# Mutating a minibinder against a cupin protein

The target was a cupin domain-containing protein from Pseudonocardiaceae.

Target sequence: MPGTRPGRHHPPVGFAVMRKLISAPLVQQAESRGLLKLEGGITWERLTPCDVPGVDFLKITYDVGGASCADGLRQTHNGHEFGYLLSGRLCVTVGFDTTEIGPGDSIYFDSSTPHRLYNPGNEPAVGIWMVHAPFAE

Starting minibinder: GEYEIAEGVTVKILSKREFDIFVPAELAEIYKGPSAMLNIVLDAYAVVREQEMGIPISPSIYYSPLTFEVKTEPVEKDGKKYVVFKVKKLPN

Co-folded model of the target and the binder:
């Protein structure tokens, strides 16, 4: 079952689990994923069948012109980010390096480096992404 | 009404499909991360469903095909700065 979400309030720490815990299924079926549609033309689908602390394992779709943040801005966050593109194209800026990736390409960077990704192509860009943010606390 | 779902984070229910999550500005970048955002949206939605149904609802329903549209904007409320996550539950 999802990590530590008992009761009405679920603080980010490992509160009581406990609840209840239905064991997480081994398989997350595509038709039953939680899905967030965001401003900027991006869709996030969580691929883990439950919350896994410190891990984002996602299918991300960038619509045409879709971007991880507004032009001129960059993101930073804690962790190591890995991506594998399934279809389409993505322009990736990490620090001062800009490159384009296509289907079958994989990428790694330290997420604390300013970065931005966007779809410069004419079809959706779809990939598998993982961000691992070990709890440093 | 407004309901606290984490320290400093509250949800304001607008309808059974629309709710706003007020996140203190100093925490906004944390909650904008993919898993953190989905988690807080699910926590808020559980509160929405609990208020609608009158029984406790677990936010840990990972097997449901739940689609949410999320928009964020900065706001100031009672002299404090927040980023509000405006959430709409979309049809499956």
């Amino acid at each position: 079952m999802p990590g530590t979400r008992p009761g009405r309030h679920h603080p980010p720490v490992g509160f009581a689990v406990m609840r209840k815990l239905i064991s997480a299924p081994l398989v997350q079926q595509a038709e039953s994923r939680g899905l967030l549609k965001l401003e900027g033309g991006i869709t996030w689908e969580r691929l883990t069948p439950c919350d896994v602390p410190g891990v984002d394992f996602l299918k991300i779709t960038y619509d045409v012109g879709g971007a991880s943040c507004a032009d001129g801005l960059r993101q930073t966050h804690n962790g190591h980010e890995f991506g594998y593109l399934l279809s389409g194209r993505l322009c990736v800026t990490v620090g001062f390096d800009t490159t384009e990736i296509g289907p079958g390409d994989s990428i790694y960077f330290d997420s604390s480096t300013p970065h931005r990704l966007y779809n410069p192509g004419n079809e959706p860009a779809v990939g598998i992404w993982m961000v691992h943010a070990p709890f440093a606390e | 009404g407004e309901y606290e779902i984490a320290e400093g984070v509250t949800v304001k229910i607008l309808s059974k499909r629309e709710f706003d999550i007020f996140v203190p500005a100093e925490l906004a970048e944390i909650y904008k991360g993919p898993s953190a955002m989905l988690n807080i949206v699910l926590d808020a939605y559980a509160v929405v469903r609990e208020q609608e149904m009158g029984i406790p609802i677990s936010p840990s329903i990972y097997y449901s095909p739940l689609t949410f549209e999320v928009k964020t904007e900065p706001v100031e409320k009672d002299g404090k700065k927040y980023v509000v996550f405006k959430v709409k539950k979309l049809p499956n």

All structures and binding effects here were predicted by computation, not measured in experiments.

## Round 1

The starting binder, the first reference, received three mutations: methionine 37 to aspartate, valine 47 to aspartate and phenylalanine 68 to glutamine. Met37 had rested against target Leu36, Leu38 and Trp44, and Phe68 against target Leu36, while Val47 had no steady partner.

Predicted affinity fell sharply, and the mutations were dropped. No reliable binding position emerged, plausibly because polar groups suited this greasy patch poorly.

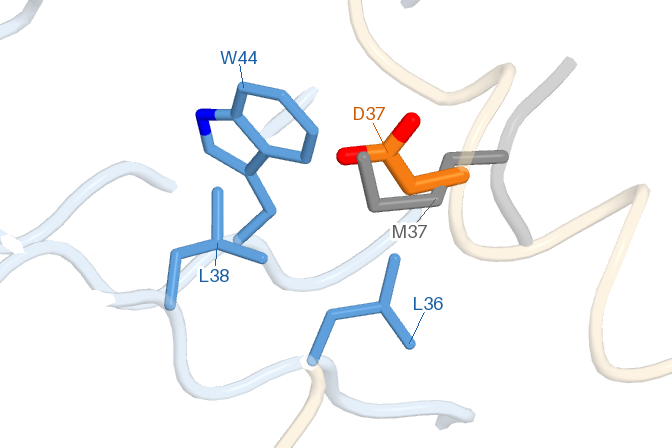
Methionine 37 to aspartate, overlaid on the earlier pose near target Leu36, Leu38 and Trp44 (old side chain gray, new orange, target blue). Only one of the repeated predictions is pictured each time, with dashes for its possible hydrogen bonds; a bond that most other predictions lack is treated as absent in the text.

## Round 2

Valine 47 to tyrosine and lysine 71 to threonine accompanied phenylalanine 68 to glutamine. Lys71 had touched target Glu39.

The variant came out far behind in the prediction and could not be placed confidently. Losing the binder's Phe68 ring was a suspect shared with round 1.

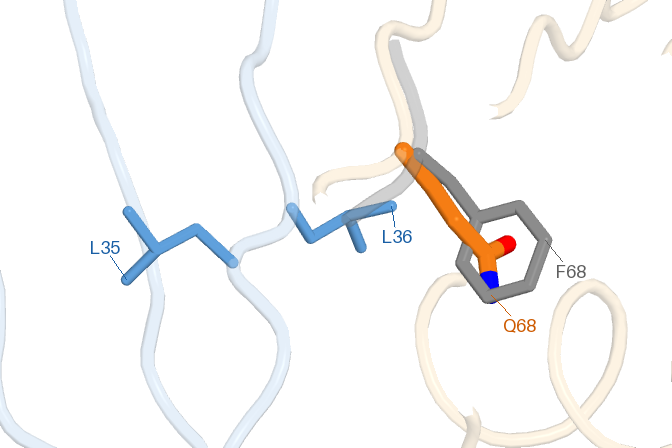
Phenylalanine 68 to glutamine, beside target Leu35 and Leu36.

## Round 3

Methionine 37 to phenylalanine, at the greasy patch, was paired with asparagine 39 to serine. Asn39 had hydrogen-bonded to target Arg46 and Asp51.

The pair was predicted to impair binding severely, leaving no dependable complex. A rigid ring may have fitted poorly, or serine may have been too short.

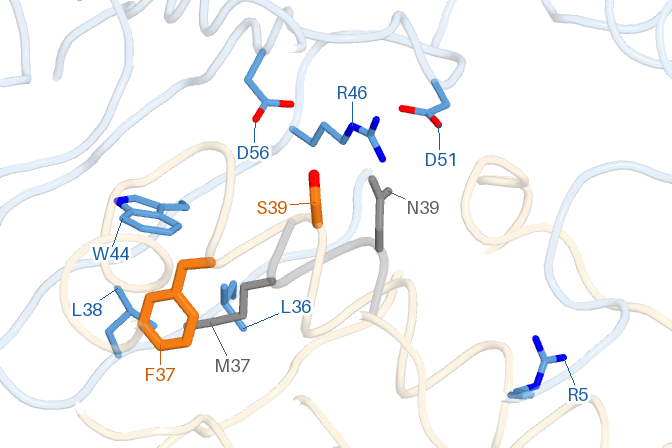
Methionine 37 to phenylalanine and asparagine 39 to serine, near target Trp44 and Arg46.

## Round 4

Next came proline 34 to glutamate and valine 70 to phenylalanine. Pro34 had nestled against target Trp44, Asp56 and Leu58; Val70 had paired its backbone with target Lys37.

Predicted affinity fell steeply, with no trustworthy placement. Repulsion between glutamate and target Asp56 was one possible cause.

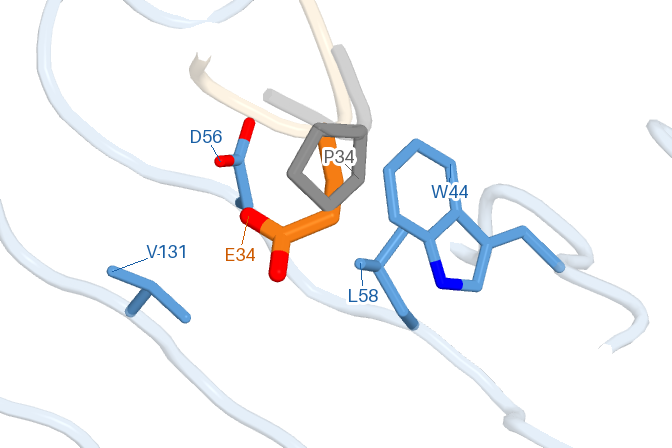
Proline 34 to glutamate, near target Trp44, Asp56 and Leu58.

## Round 5

Tyrosine 31 to isoleucine joined asparagine 39 to glutamate. Only Asn39 had steady partners, target Arg46 and Asp51.

This design finished far behind in the prediction, its position unresolved. Glutamate could complement the arginine but may have repelled the aspartate.

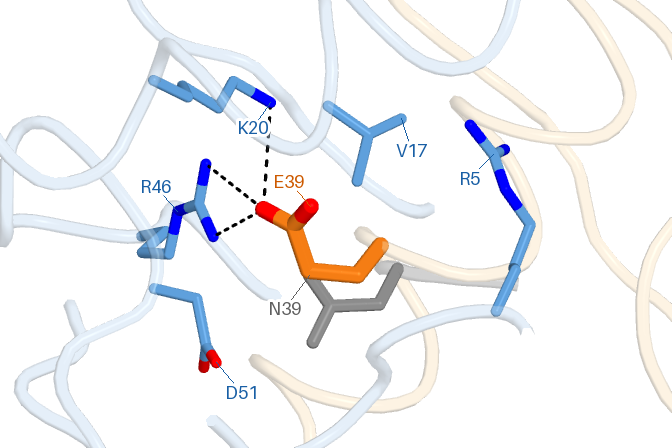
Asparagine 39 to glutamate, near target Lys20, Arg46 and Asp51.

## Round 6

The mutations were proline 34 to alanine, beside target Trp44, and serine 60 to tyrosine, at a site without steady contacts.

Predicted affinity was about unchanged, so the reference stayed. Ala34 still met target Trp44 and Leu58, and Tyr60 reached target Arg19, suggesting that proline was replaceable.

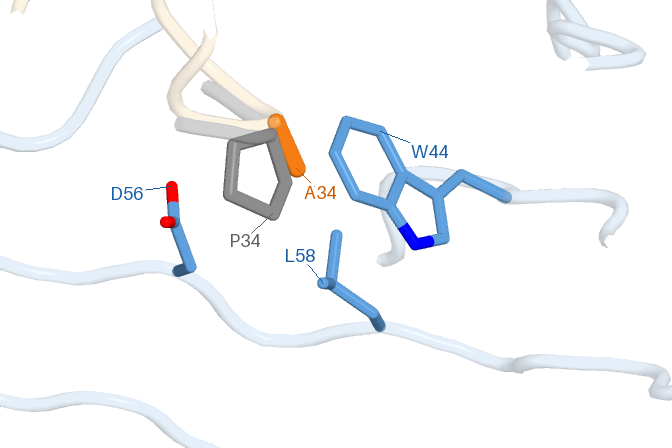
Proline 34 to alanine, near target Trp44, Asp56 and Leu58.

## Round 7

Glycine 33 to arginine came with threonine 67 to methionine. Gly33 had grazed target Trp44, and Thr67 had leaned on target Leu35.

The pair was predicted to improve binding and became the reference. Binder Arg33 formed salt bridges with target Asp51 and Asp56 and hydrogen-bonded to the target's Val55 backbone, while Met67 kept threonine's partner. Matching an acidic patch with a positive charge probably helped, though neither mutation was tested alone.

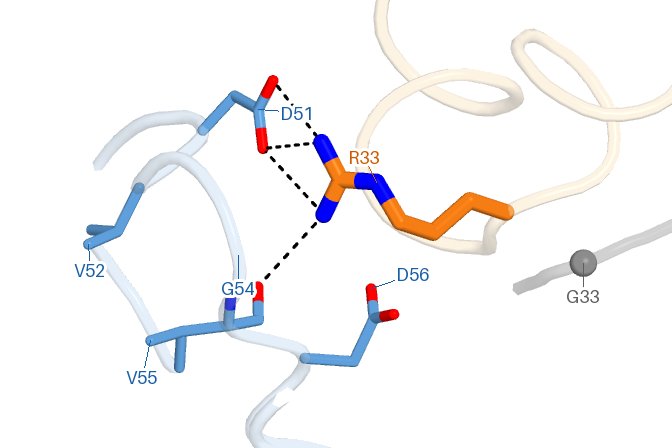
Glycine 33 to arginine, near target Asp51, Val55 and Asp56.

## Round 8

This round tried threonine 72 to arginine and leucine 90 to aspartate. Thr72 had brushed target Glu39; Leu90 had no regular partner.

Predicted affinity fell. The binder shifted and neither new residue engaged the target, leaving the cause unclear.

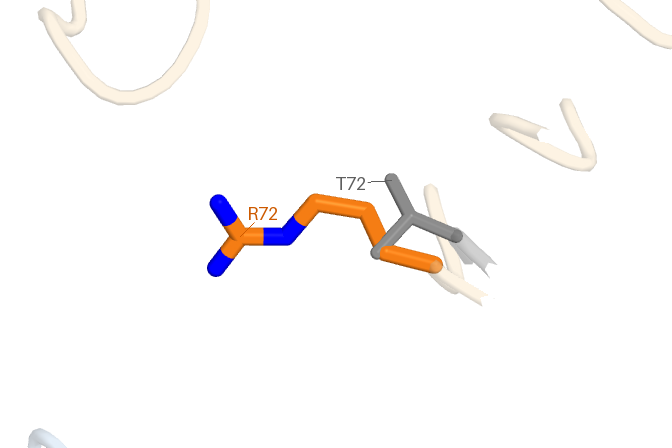
Threonine 72 to arginine, with no target residue close enough to draw.

## Round 9

Tyrosine 31 to phenylalanine, serine 58 to glutamine and isoleucine 61 to leucine followed. Only Ile61 had touched the target, lightly, at its Ser32.

The trio came out behind in the prediction. Leu61 gained a backbone hydrogen bond to that serine, so the contacts offered no explanation.

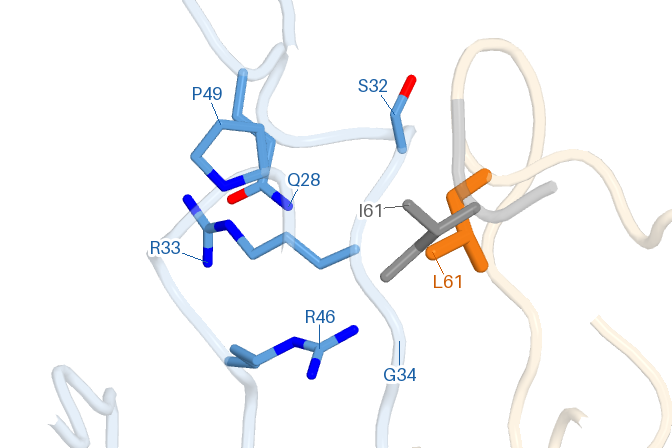
Isoleucine 61 to leucine, near target Gln28 and Ser32.

## Round 10

Glutamate 7 to threonine and tyrosine 31 to histidine, both at unengaged sites, accompanied leucine 66 to valine. Leu66 had paired its backbone with target Leu35.

These mutations were predicted to impair binding. Val66 kept the pairing and Thr7 grazed target His10, giving no obvious reason for the loss.

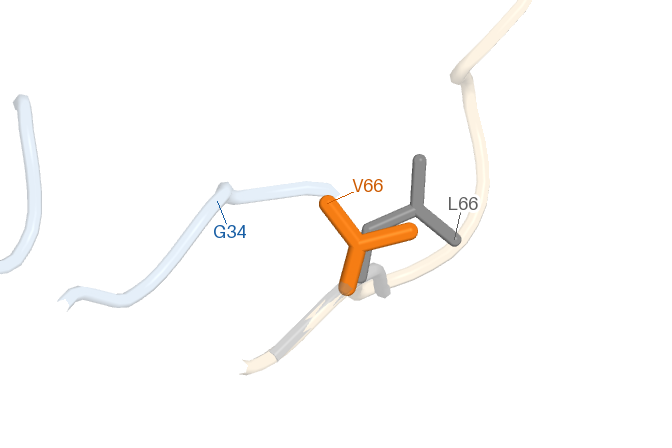
Leucine 66 to valine, beside target Gly34.

## Round 11

The binder took alanine 6 to valine, aspartate 43 to glutamate and proline 65 to valine. Ala6 had skimmed target Gly14, Asp43 had formed a salt bridge with target Arg19, and Pro65 had touched target Glu31.

Predicted affinity fell. Val65 gained a backbone bond to target Glu31, but Glu43 lost the bridge, hinting that side-chain length mattered as well as charge.

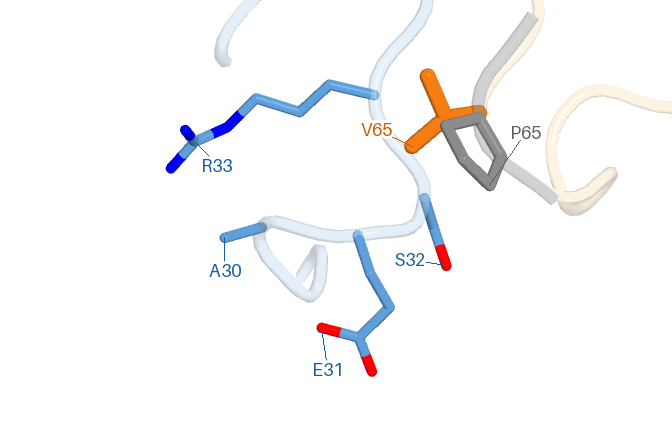
Proline 65 to valine, near target Glu31 and Ser32.

## Round 12

Methionine 37 to phenylalanine was combined with asparagine 39 to glutamate. Met37 had contacted target Leu36 and Trp44, and Asn39 target Arg46.

The variant landed far behind in the prediction. Phe37 still covered the greasy patch, and Glu39 formed salt bridges with target Lys20 and Arg46. However, the binder moved and its Asp43 lost target Arg19, so accommodating the new residues may have cost more than it gained.

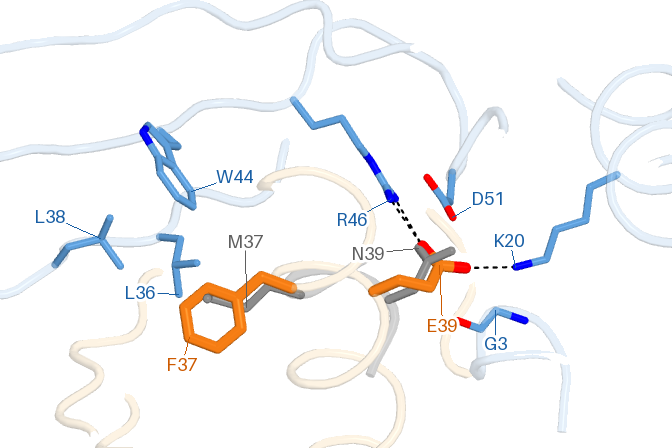
Asparagine 39 to glutamate and methionine 37 to phenylalanine, near target Lys20, Trp44 and Arg46.

## Round 13

Proline 34 to asparagine joined aspartate 43 to glutamate, replacing partners of target Trp44 and Arg19, respectively.

Predicted affinity fell heavily. Asn34 kept proline's neighbors, but Glu43 disengaged and binder Arg33 lost its bridge to target Asp56. The broken charge pairs probably contributed.

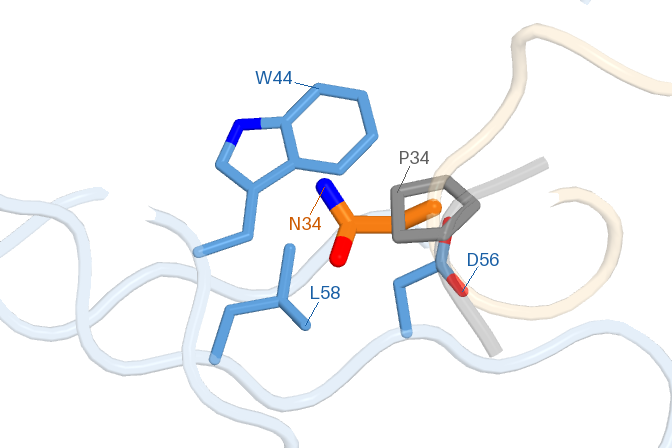
Proline 34 to asparagine, near target Trp44, Asp56 and Leu58.

## Round 14

Tyrosine 31 to phenylalanine, at an unengaged site, came with arginine 33 to glutamate. Binder Arg33 had bridged target Asp51 and Asp56.

The pair was predicted to impair binding greatly. Glu33 lost both bridges and merely brushed target Trp44, supporting the idea that this acidic patch favored a positive partner.

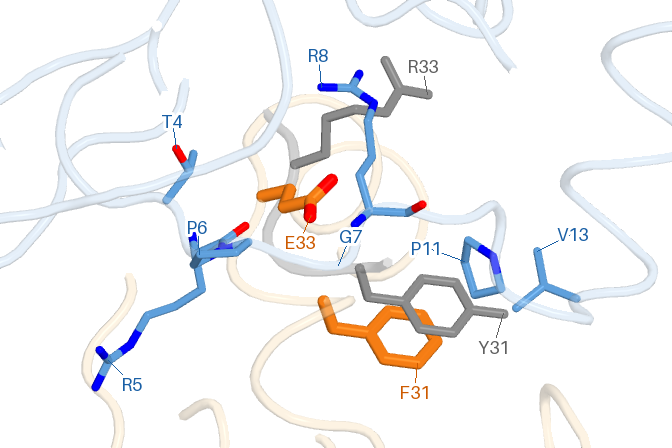
Arginine 33 to glutamate and tyrosine 31 to phenylalanine, with target Arg5 and Arg8.

## Round 15

This round combined asparagine 39 to histidine, aspartate 43 to proline and tyrosine 63 to methionine. The old residues had met target Arg46, Arg19 and, faintly, Ser32, respectively.

The design came out far behind in the prediction. His39 switched to target Arg19, Pro43 lay against target Phe15, and Met63 grazed target Ile22. Proline removed a salt bridge and may have distorted its helix.

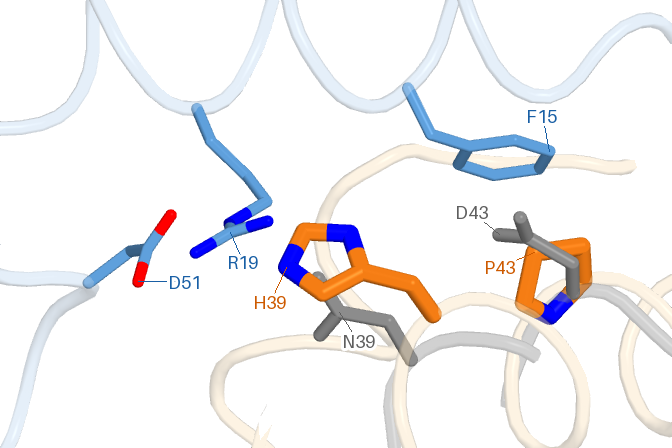
Asparagine 39 to histidine and aspartate 43 to proline, near target Phe15, Arg19 and Asp51, with the old binder overlaid on the new pose.

## Round 16

Isoleucine 5 to glycine, serine 64 to threonine and lysine 71 to tyrosine were tried together. Ile5 had no steady partner, Ser64 had skimmed target Glu31 and Ser32, and Lys71 had touched target Glu39.

Predicted affinity fell. Thr64 and Tyr71 kept those contacts, while Gly5 just reached target Phe15. Flexible glycine may have loosened its strand.

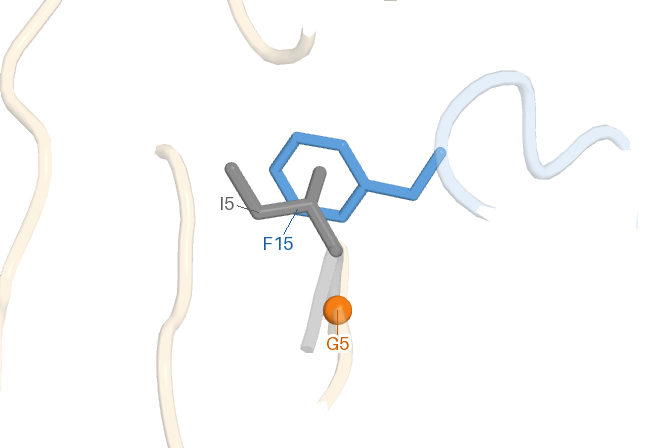
Isoleucine 5 to glycine, near target Phe15, with the old binder overlaid on the new pose.

## Round 17

Glutamate 4 to glutamine accompanied proline 34 to histidine. Only Pro34 had regular partners: target Trp44, Asp56 and Leu58.

The prediction came out roughly level, and the reference was kept. Gln4 brushed target His10, while His34 retained target Trp44 and Leu58, again suggesting some tolerance here.

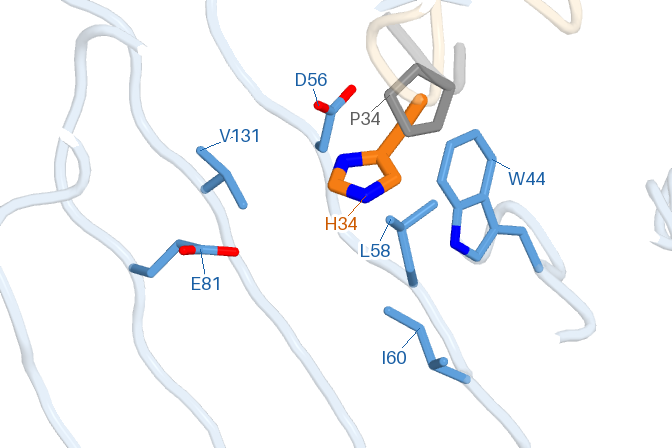
Proline 34 to histidine, near target Trp44, Asp56 and Leu58.

## Round 18

The mutations were asparagine 39 to tyrosine, leucine 66 to tryptophan and phenylalanine 68 to tyrosine. Asn39 had bonded to target Arg46; the other two had paired with the target strand carrying Leu35 and Lys37.

Together they were predicted to impair binding severely. No convincing complex formed, perhaps because the larger side chains crowded the interface.

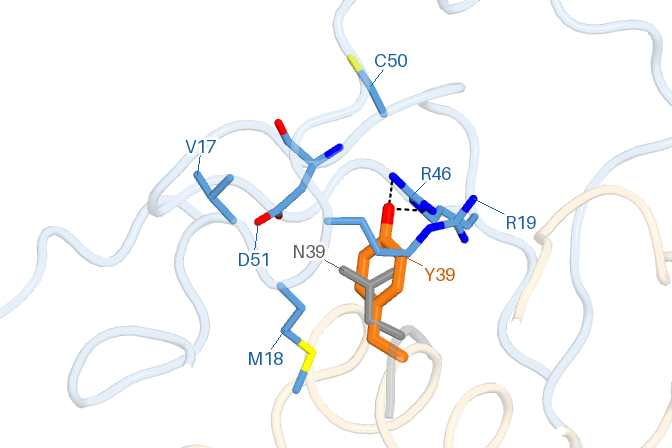
Asparagine 39 to tyrosine, near target Arg19, Arg46 and Asp51.

## Round 19

Serine 58 to aspartate and lysine 77 to arginine joined a reversal, methionine 67 to threonine. Only Met67 had a steady partner, target Leu35.

Predicted affinity rose sharply, making this the reference. Thr67 touched target Leu35 and Lys37, and the binder shifted, settling its Ile5 and Asp43 against target Phe15. Threonine's preference for strands may have helped, but Asp58 and Arg77, though lacking steady contacts, could have acted indirectly.

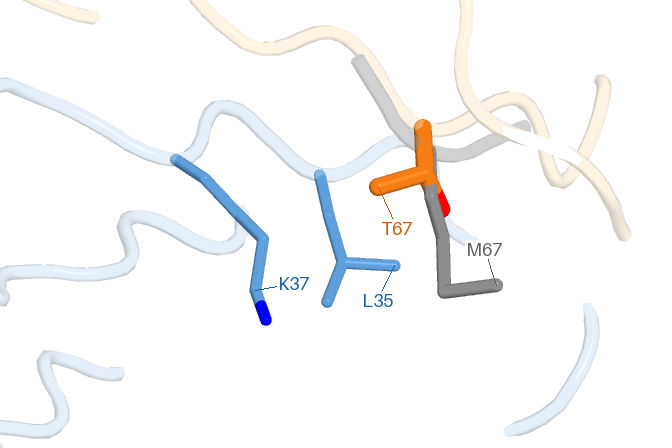
Methionine 67 to threonine, beside target Leu35 and Lys37.

## What this target wants from a binder

The best design came from round 19, far ahead of the start in predicted affinity. It carried glycine 33 to arginine, serine 58 to aspartate and lysine 77 to arginine.

Final sequence: GEYEIAEGVTVKILSKREFDIFVPAELAEIYKRPSAMLNIVLDAYAVVREQEMGIPIDPSIYYSPLTFEVKTEPVERDGKKYVVFKVKKLPN

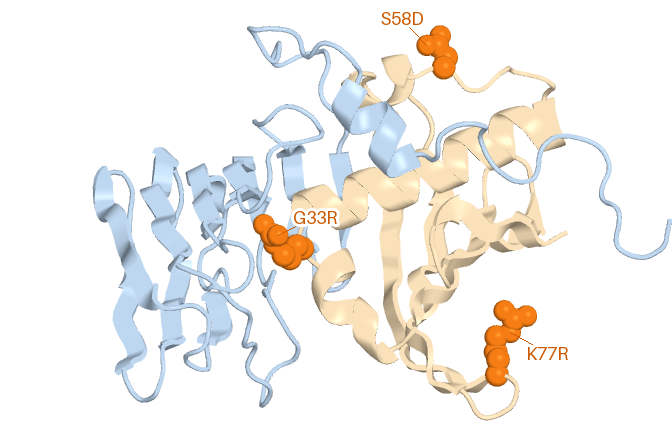
The final complex, with the target pale blue, the binder pale orange and side chains differing from the start as orange spheres.

The predictions favored a positive residue at binder position 33, facing target Asp56. In the adjoining helix, nonpolar Pro34, Met37 and Leu38 covered the patch around target Leu36 and Trp44. Short polar side chains, Asn39 and Asp43, met target Arg46 and Arg19.

Binder Leu66, Phe68 and Val70 paired their backbones with target Leu35 and Lys37, with threonine at binder position 67. Further hydrophobic contact came from binder Ile5, Val47 and Ile57 around target Phe15, and from the rings of binder Tyr62 and Tyr63 near target Cys50.

The predictions disfavored designs with acids at binder positions 33, 34 or 37, phenylalanine at 37, or replacements for Asn39, Asp43 or Phe68. Because mutations always came in groups, each of these preferences remained an inference.